User: A phenylalanine sits amid the helices where my 93-residue minibinder is modelled against N-acylglucosamine 2-epimerase from Callorhinchus milii.

Target: CVSHRGFFTCLSQDGSCYDDLKYIWLQGRQVWTYCHLYRNVERFHTPEILNAAIKGGAFLLSHARVSPGSRKCAFVVRRGGAAVKVQRSMFSECFYVLAMDELWRVTGEERYKVRERD

Starting binder: QSHKEEALEEYEELAEEVKDNPKALKIIQQLRDIVKENDDPKEIASKFKEVFKENGLFEFEEYFDELGFEINSEQDIYMAIYGLSKLVLRLLQ

Folding the sequences together gives this model.
Amino acid sequence: CVSHRGFFTCLSQDGSCYDDLKYIWLQGRQVWTYCHLYRNVERFHTPEILNAAIKGGAFLLSHARVSPGSRKCAFVVRRGGAAVKVQRSMFSECFYVLAMDELWRVTGEERYKVRERD
Amino acid sequence: QSHKEEALEEYEELAEEVKDNPKALKIIQQLRDIVKENDDPKEIASKFKEVFKENGLFEFEEYFDELGFEINSEQDIYMAIYGLSKLVLRLLQ
Repeated sequence: CVSHRGFFTCLSQDGSCYDDLKYIWLQGRQVWTYCHLYRNVERFHTPEILNAAIKGGAFLLSHARVSPGSRKCAFVVRRGGAAVKVQRSMFSECFYVLAMDELWRVTGEERYKVRERD
Repeated sequence: QSHKEEALEEYEELAEEVKDNPKALKIIQQLRDIVKENDDPKEIASKFKEVFKENGLFEFEEYFDELGFEINSEQDIYMAIYGLSKLVLRLLQ
């Protein structure tokens, strides 16, 4: 379930992709997974997998941080990016960094490079 | 390839990234050894917590309370632990 605004979260027991809520750590995990497959599994080294990862990355760059310039990420955002929940733990930040590092590895684009000031 | 082996490969890459920073390198080597020597993600997380505590990285202790070992997959737990390692390294540099 990939859209121009990122991946839909499957929160229900049946794995439905229809809810309005996006969990940032799950978005990061999905981006990481597509990049990992693209780099390491020949049958997934395709433009379709790369494009899905890039779309997920664009969502994270636009909406994961609670505000521009903030290192803190939301835990849950709505489909349009509005923060619904922010947690003290660093779970979202960990998966954000994992996703960005993988995108940097596969694309070389500076926008994915996470720096210490970030 | 097992999730453990994937994690160990990532720790070797981290060690290379920080090879010129002795404090960060020592911390990463400790974390790698913990992952190498243990199979239970709960035990790995507990030992990571001690390494962070010993090195004054107290803001990361509560992270381990949120890992949700009962509801998150082993892969997701390993990924979260590895992501935390990356965040810690960036704070040390």

Model: That is target F91. Nothing here is assayed; all structures and effects on binding are predictions. Each trial swaps binder residues in the parent sequence, the best design so far.

User: Does E62D with L87V improve binding?

Model: E62 forms a salt bridge with target R88, and L87 rests against target M90, E93, C94 and V97. The pair makes predicted binding worse. No reliable pose emerges, but both shorter side chains may fall short of their partners.

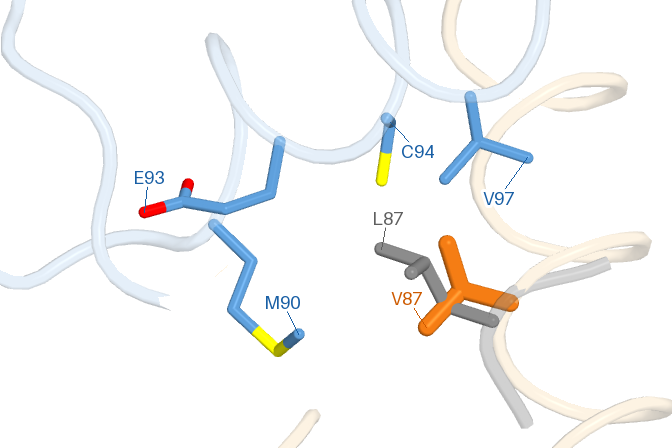
L87V beside target M90, E93, C94 and V97, with the old side chain gray, the new orange and target residues blue. Throughout, dashed lines are the polar contacts of just the one model drawn; the text goes by what most predictions agree on, which may be fewer bonds.

User: Will the target be bound less tightly after K86L?

Model: K86 touches target L98 and pairs with target D101, near target R105. Yes, less tightly, by prediction. The placement is uncertain, though losing the salt bridge may outweigh relief from the like-charged arginine.

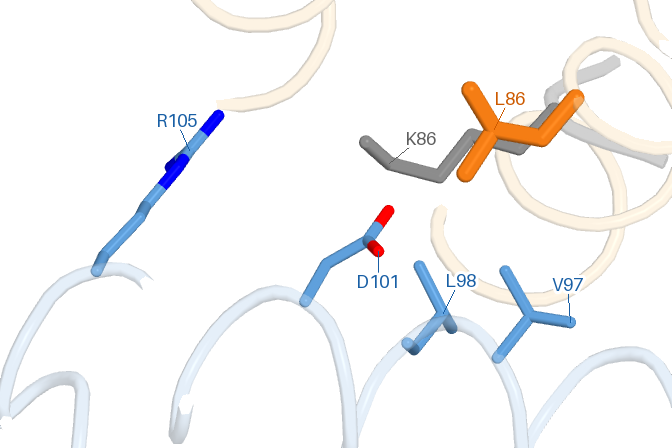
K86L overlaid on the parent's pose, with target V97, L98, D101 and R105.

User: Would E13Y, D76E and G83S improve our hit?

Model: E13 pairs with target R105, D76 meets target W25 and pairs with R29, and G83 grazes target C94 and L98. This is a predicted setback. Without a dependable pose, lost charge pairing and crowding are only guesses.

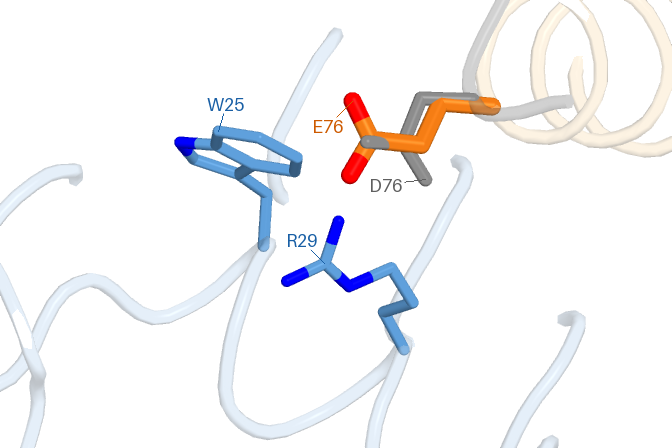
D76E overlaid on the parent's pose, with target W25 and R29.

User: Would ordering Y82L give me a better binder?

Model: Y82, on helix 5, lies against target L98. Yes, a far better binder is predicted, and it becomes the parent sequence. Leucine keeps that contact, and binder E59 gains target M90. A smaller hydrophobic group may seat more easily, though the contacts hardly explain so large a gain.

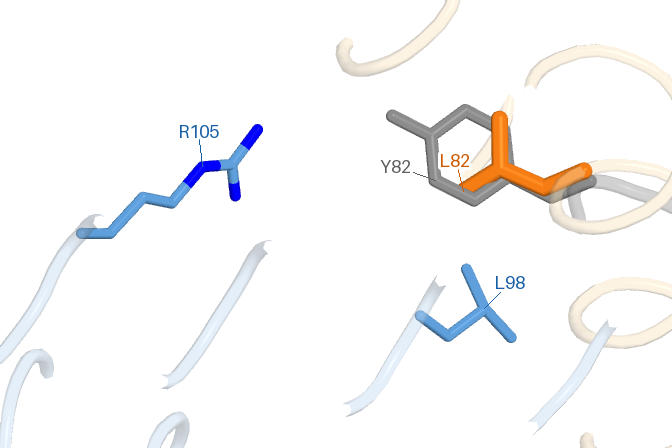
Y82L with target L98 and R105.

User: Does E62W outperform the parent sequence?

Model: E62, on helix 4, leans on target R88. No, the variant underperforms badly in the model. Tryptophan only brushes that arginine, and binder E59 loses target M90. A flexible acid probably suits this positive neighbor better.

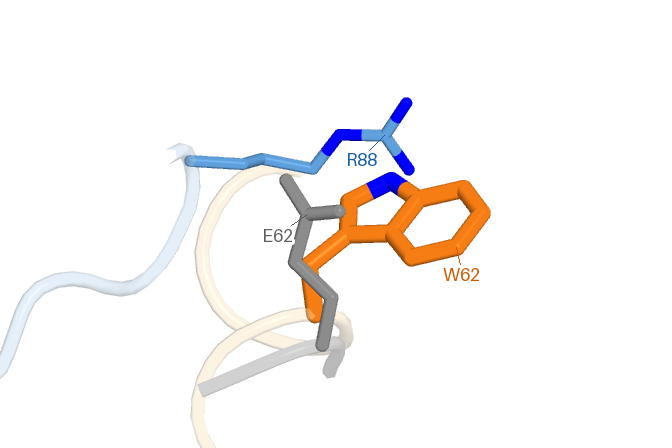
E62W with target R88.

User: Do F60Q, S73E and L84K improve binding?

Model: F60 touches target M90, loop residue S73 grazes target R29, and L84 contacts target C94. No, they make computed binding worse. Q60 has no stable partner, E73 and K84 make only glancing contact, and binder E59 and Y63 lose packing. Polar groups likely suit this hydrophobic patch poorly.

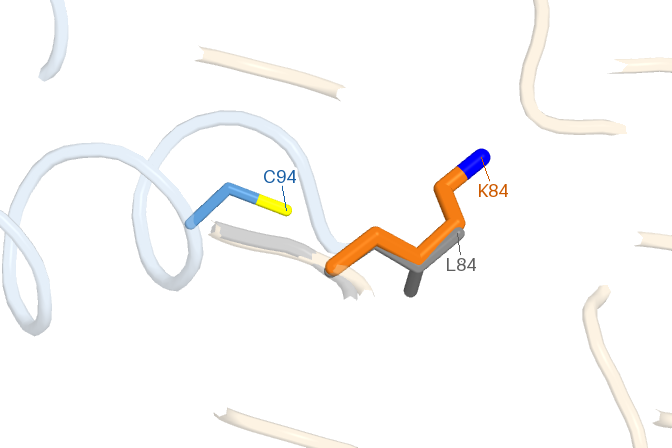
L84K with target C94.

User: Will K86R loosen binding?

Model: K86 now lies along target V97 and L98 while pairing with D101. Yes, predicted binding is far looser. Arginine keeps the salt bridge but loses both hydrophobic contacts, so charge alone seems insufficient.

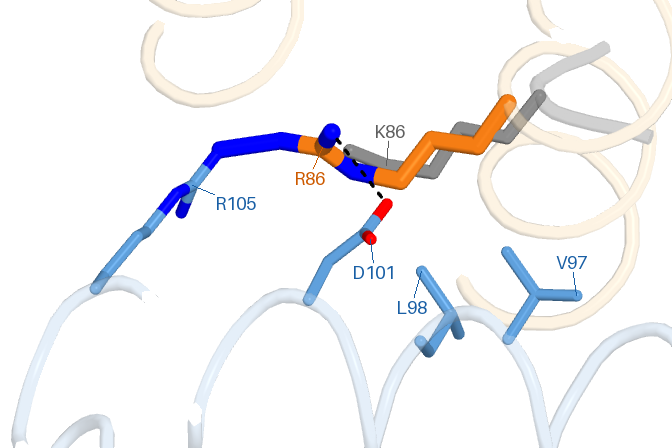
K86R with target V97, L98, D101 and R105.

User: Would moving to M79W with L91N improve our hit?

Model: M79 nestles among target R29, W32, F95 and L98; binder L91 touches target E116. No, the model shows a large setback. W79 keeps only target W32 and F95, N91 scarcely reaches its partner, and binder Y63 loses packing. The bulky ring may fit poorly, though neither swap is isolated.

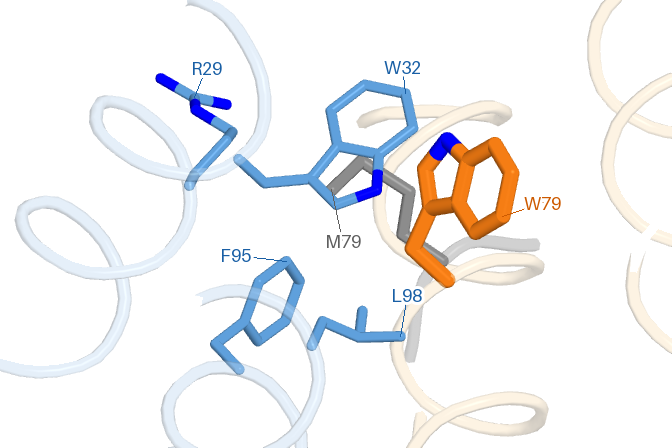
M79W with target R29, W32, F95 and L98.

User: Would K86G be a better binder to order?

Model: K86 still spans target V97, L98 and D101. No, expect a far worse binder. There is no trustworthy pose, but glycine removes the charge and packing surface and may destabilize helix 5.

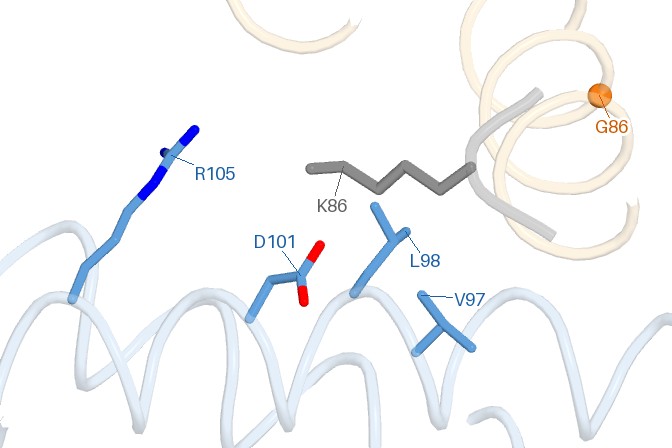
K86G overlaid on the parent's pose, with target V97, L98, D101 and R105.

User: Does E13D with R90L outperform the parent sequence?

Model: E13 pairs with target R105; R90 pairs with target D101 and touches V97, V114 and E116. No, it is predicted to underperform greatly. The pose is unresolved, and disrupted salt bridges are one plausible cause.

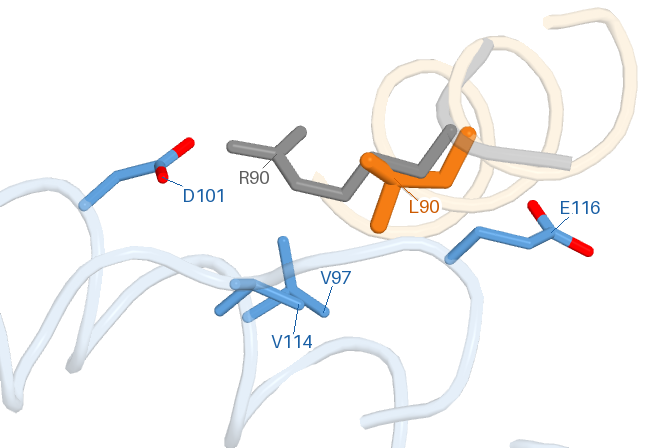
R90L with target V97, D101, V114 and E116.

User: Do H3F, Y63F and E70F improve binding?

Model: Y63 touches target M90, F91 and C94, while H3 and E70 lack lasting contacts. Yes, predicted binding improves, and all three carry forward. F3 stays off the interface, F63 keeps target F91 and C94, and F70 reaches target F75 and F91. Binder E6 also gains a hydrogen bond to target H36. Added aromatic packing may explain the gain, but no single swap can be credited.

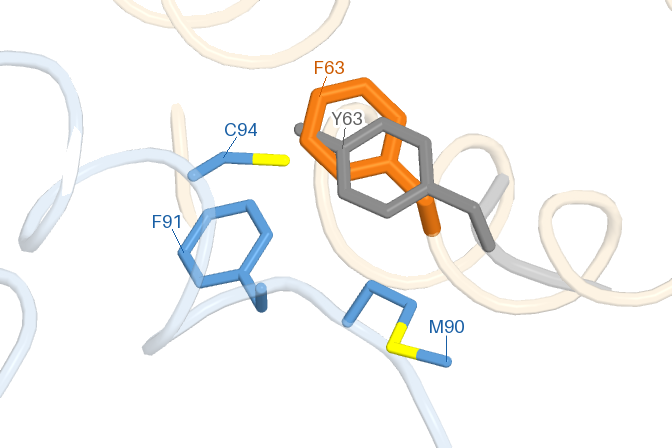
Y63F with target M90, F91 and C94.

User: Will the target be held less tightly after F60Y and I71F?

Model: F60 rests on target M90, and loop residue I71 on target W25 and F91. No, more tightly in the model, so both join the parent sequence. Those contacts persist, F71 adds target F95, and binder L84 gains target M90. The new ring may fill out the aromatic cluster, though Y60 could contribute.

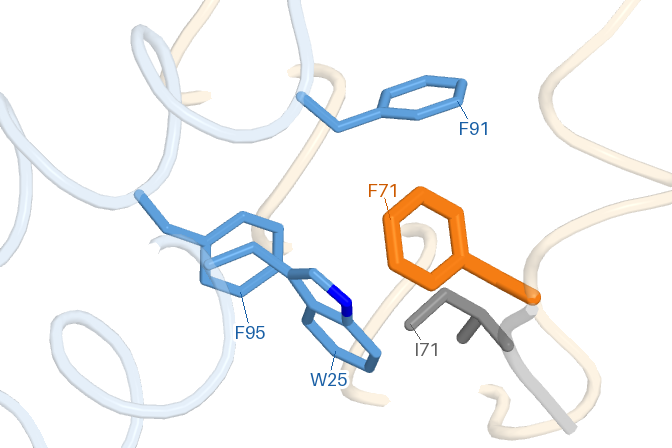
I71F with target W25, F91 and F95.

User: Would adopting E66P and F71K improve our hit?

Model: E66 touches target F91, and F71 meets target W25, F91 and F95. No, it is a major predicted setback. Neither replacement holds a contact, and binder F70 loses its aromatic partners. Proline may distort helix 4, while lysine is probably too polar for these rings.

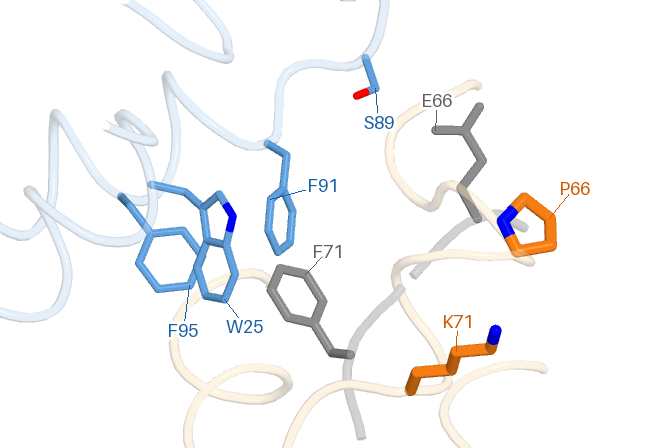
F71K and E66P with target W25, S89, F91 and F95.

User: Would ordering E13R, M79L and A80F get me a better binder?

Model: E13 pairs with target R105, M79 contacts target R29, W32, F95 and L98, and A80 touches target F95. No, a worse binder is expected. R13 pairs with target D101 but sits near positive R105, L79 loses target R29, and F80 adds target F91 and C94. Binder F63 and L84 shed some contacts, so crowding or repulsion may offset the gains.

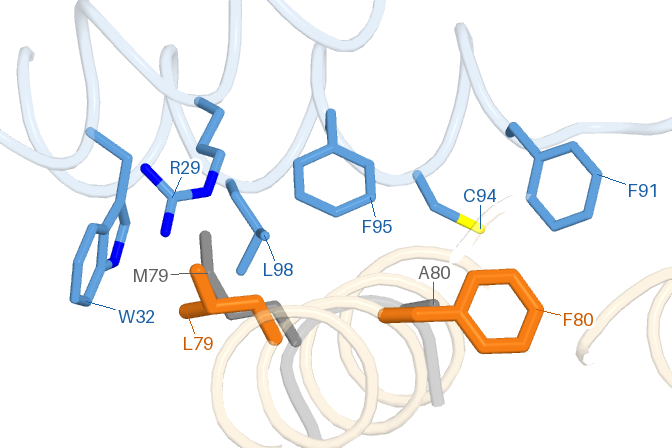
M79L and A80F with target R29, W32, F91, C94, F95 and L98.

User: Does F70H with M79I outperform the parent sequence?

Model: F70 lies against target W25, F75 and F91, and M79 against target R29, W32, F95 and L98. No, it underperforms in the prediction. H70 keeps its partners and hydrogen-bonds to target W25, while I79 loses target R29 and L98. Branched isoleucine may lack methionine's reach, though histidine could also cost something.

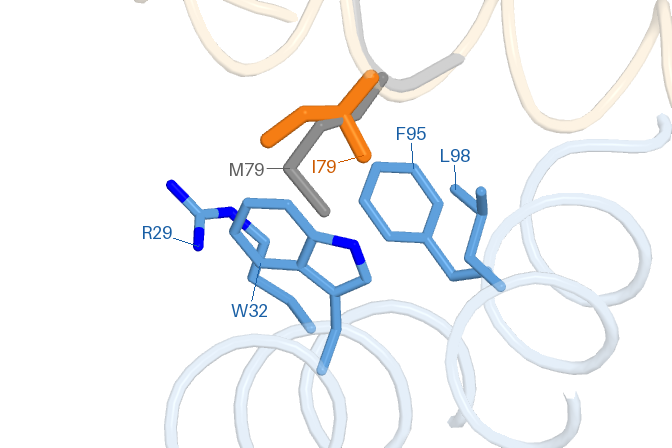
M79I with target R29, W32, F95 and L98.

User: Do L67V, F70V and L91I improve binding?

Model: L67 skims target F91, F70 contacts target W25, F75 and F91, and binder L91 grazes target R71. No, the predicted effect is roughly neutral, and the parent sequence stays. V70 keeps only target F91, which V67 now presses against, and I91 remains peripheral. Binder K86 regains target V97, so gains may balance losses.

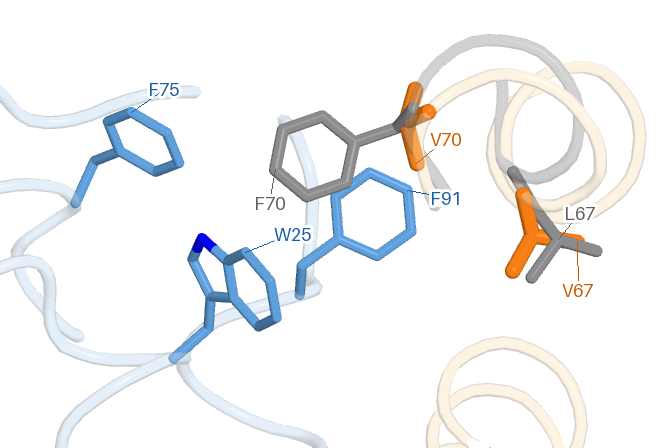
F70V and L67V with target W25, F75 and F91.

User: Which design comes out best, and what does this target want?

Model: The best carries H3F, F60Y, Y63F, E70F, I71F and Y82L. It is predicted to bind far better than the start, with a confidently modelled interface.

Final binder: QSFKEEALEEYEELAEEVKDNPKALKIIQQLRDIVKENDDPKEIASKFKEVFKENGLFEYEEFFDELGFFFNSEQDIYMAILGLSKLVLRLLQ

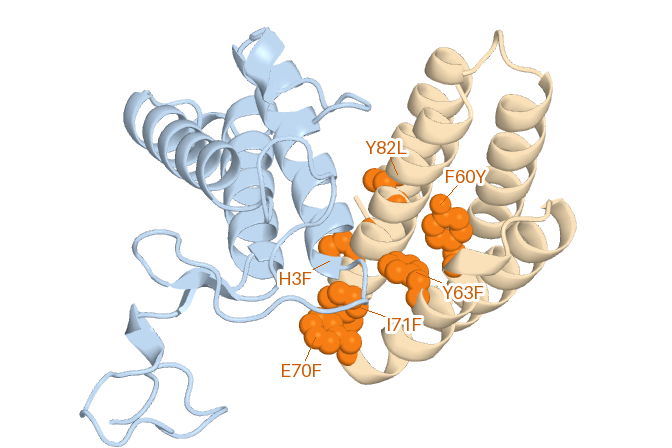
The final complex, with the target pale blue, the binder pale orange and side chains changed from the start as orange spheres.

The predictions favor a hydrophobic center with matched charges around it. Binder F63, F70 and F71 surround target F91, although valine at 70 is tolerated alongside other swaps. Binder Y60, L84 and L87 cover the patch around target M90 and C94. On helix 5, the favored design has flexible methionine at 79, small alanine at 80 and, as the clearest single gain, leucine at 82 against target L98.

At the rim, binder E10 and E13 pair with target R105, E62 with target R88, D76 with target R29, and K86 and R90 with target D101. Single swaps argue against tryptophan at binder position 62 and against leucine, arginine or glycine at 86. Combined swaps suggest, less firmly, avoiding changes to binder M79, proline in helix 4, and lysine at the hydrophobic positions 71 and 84.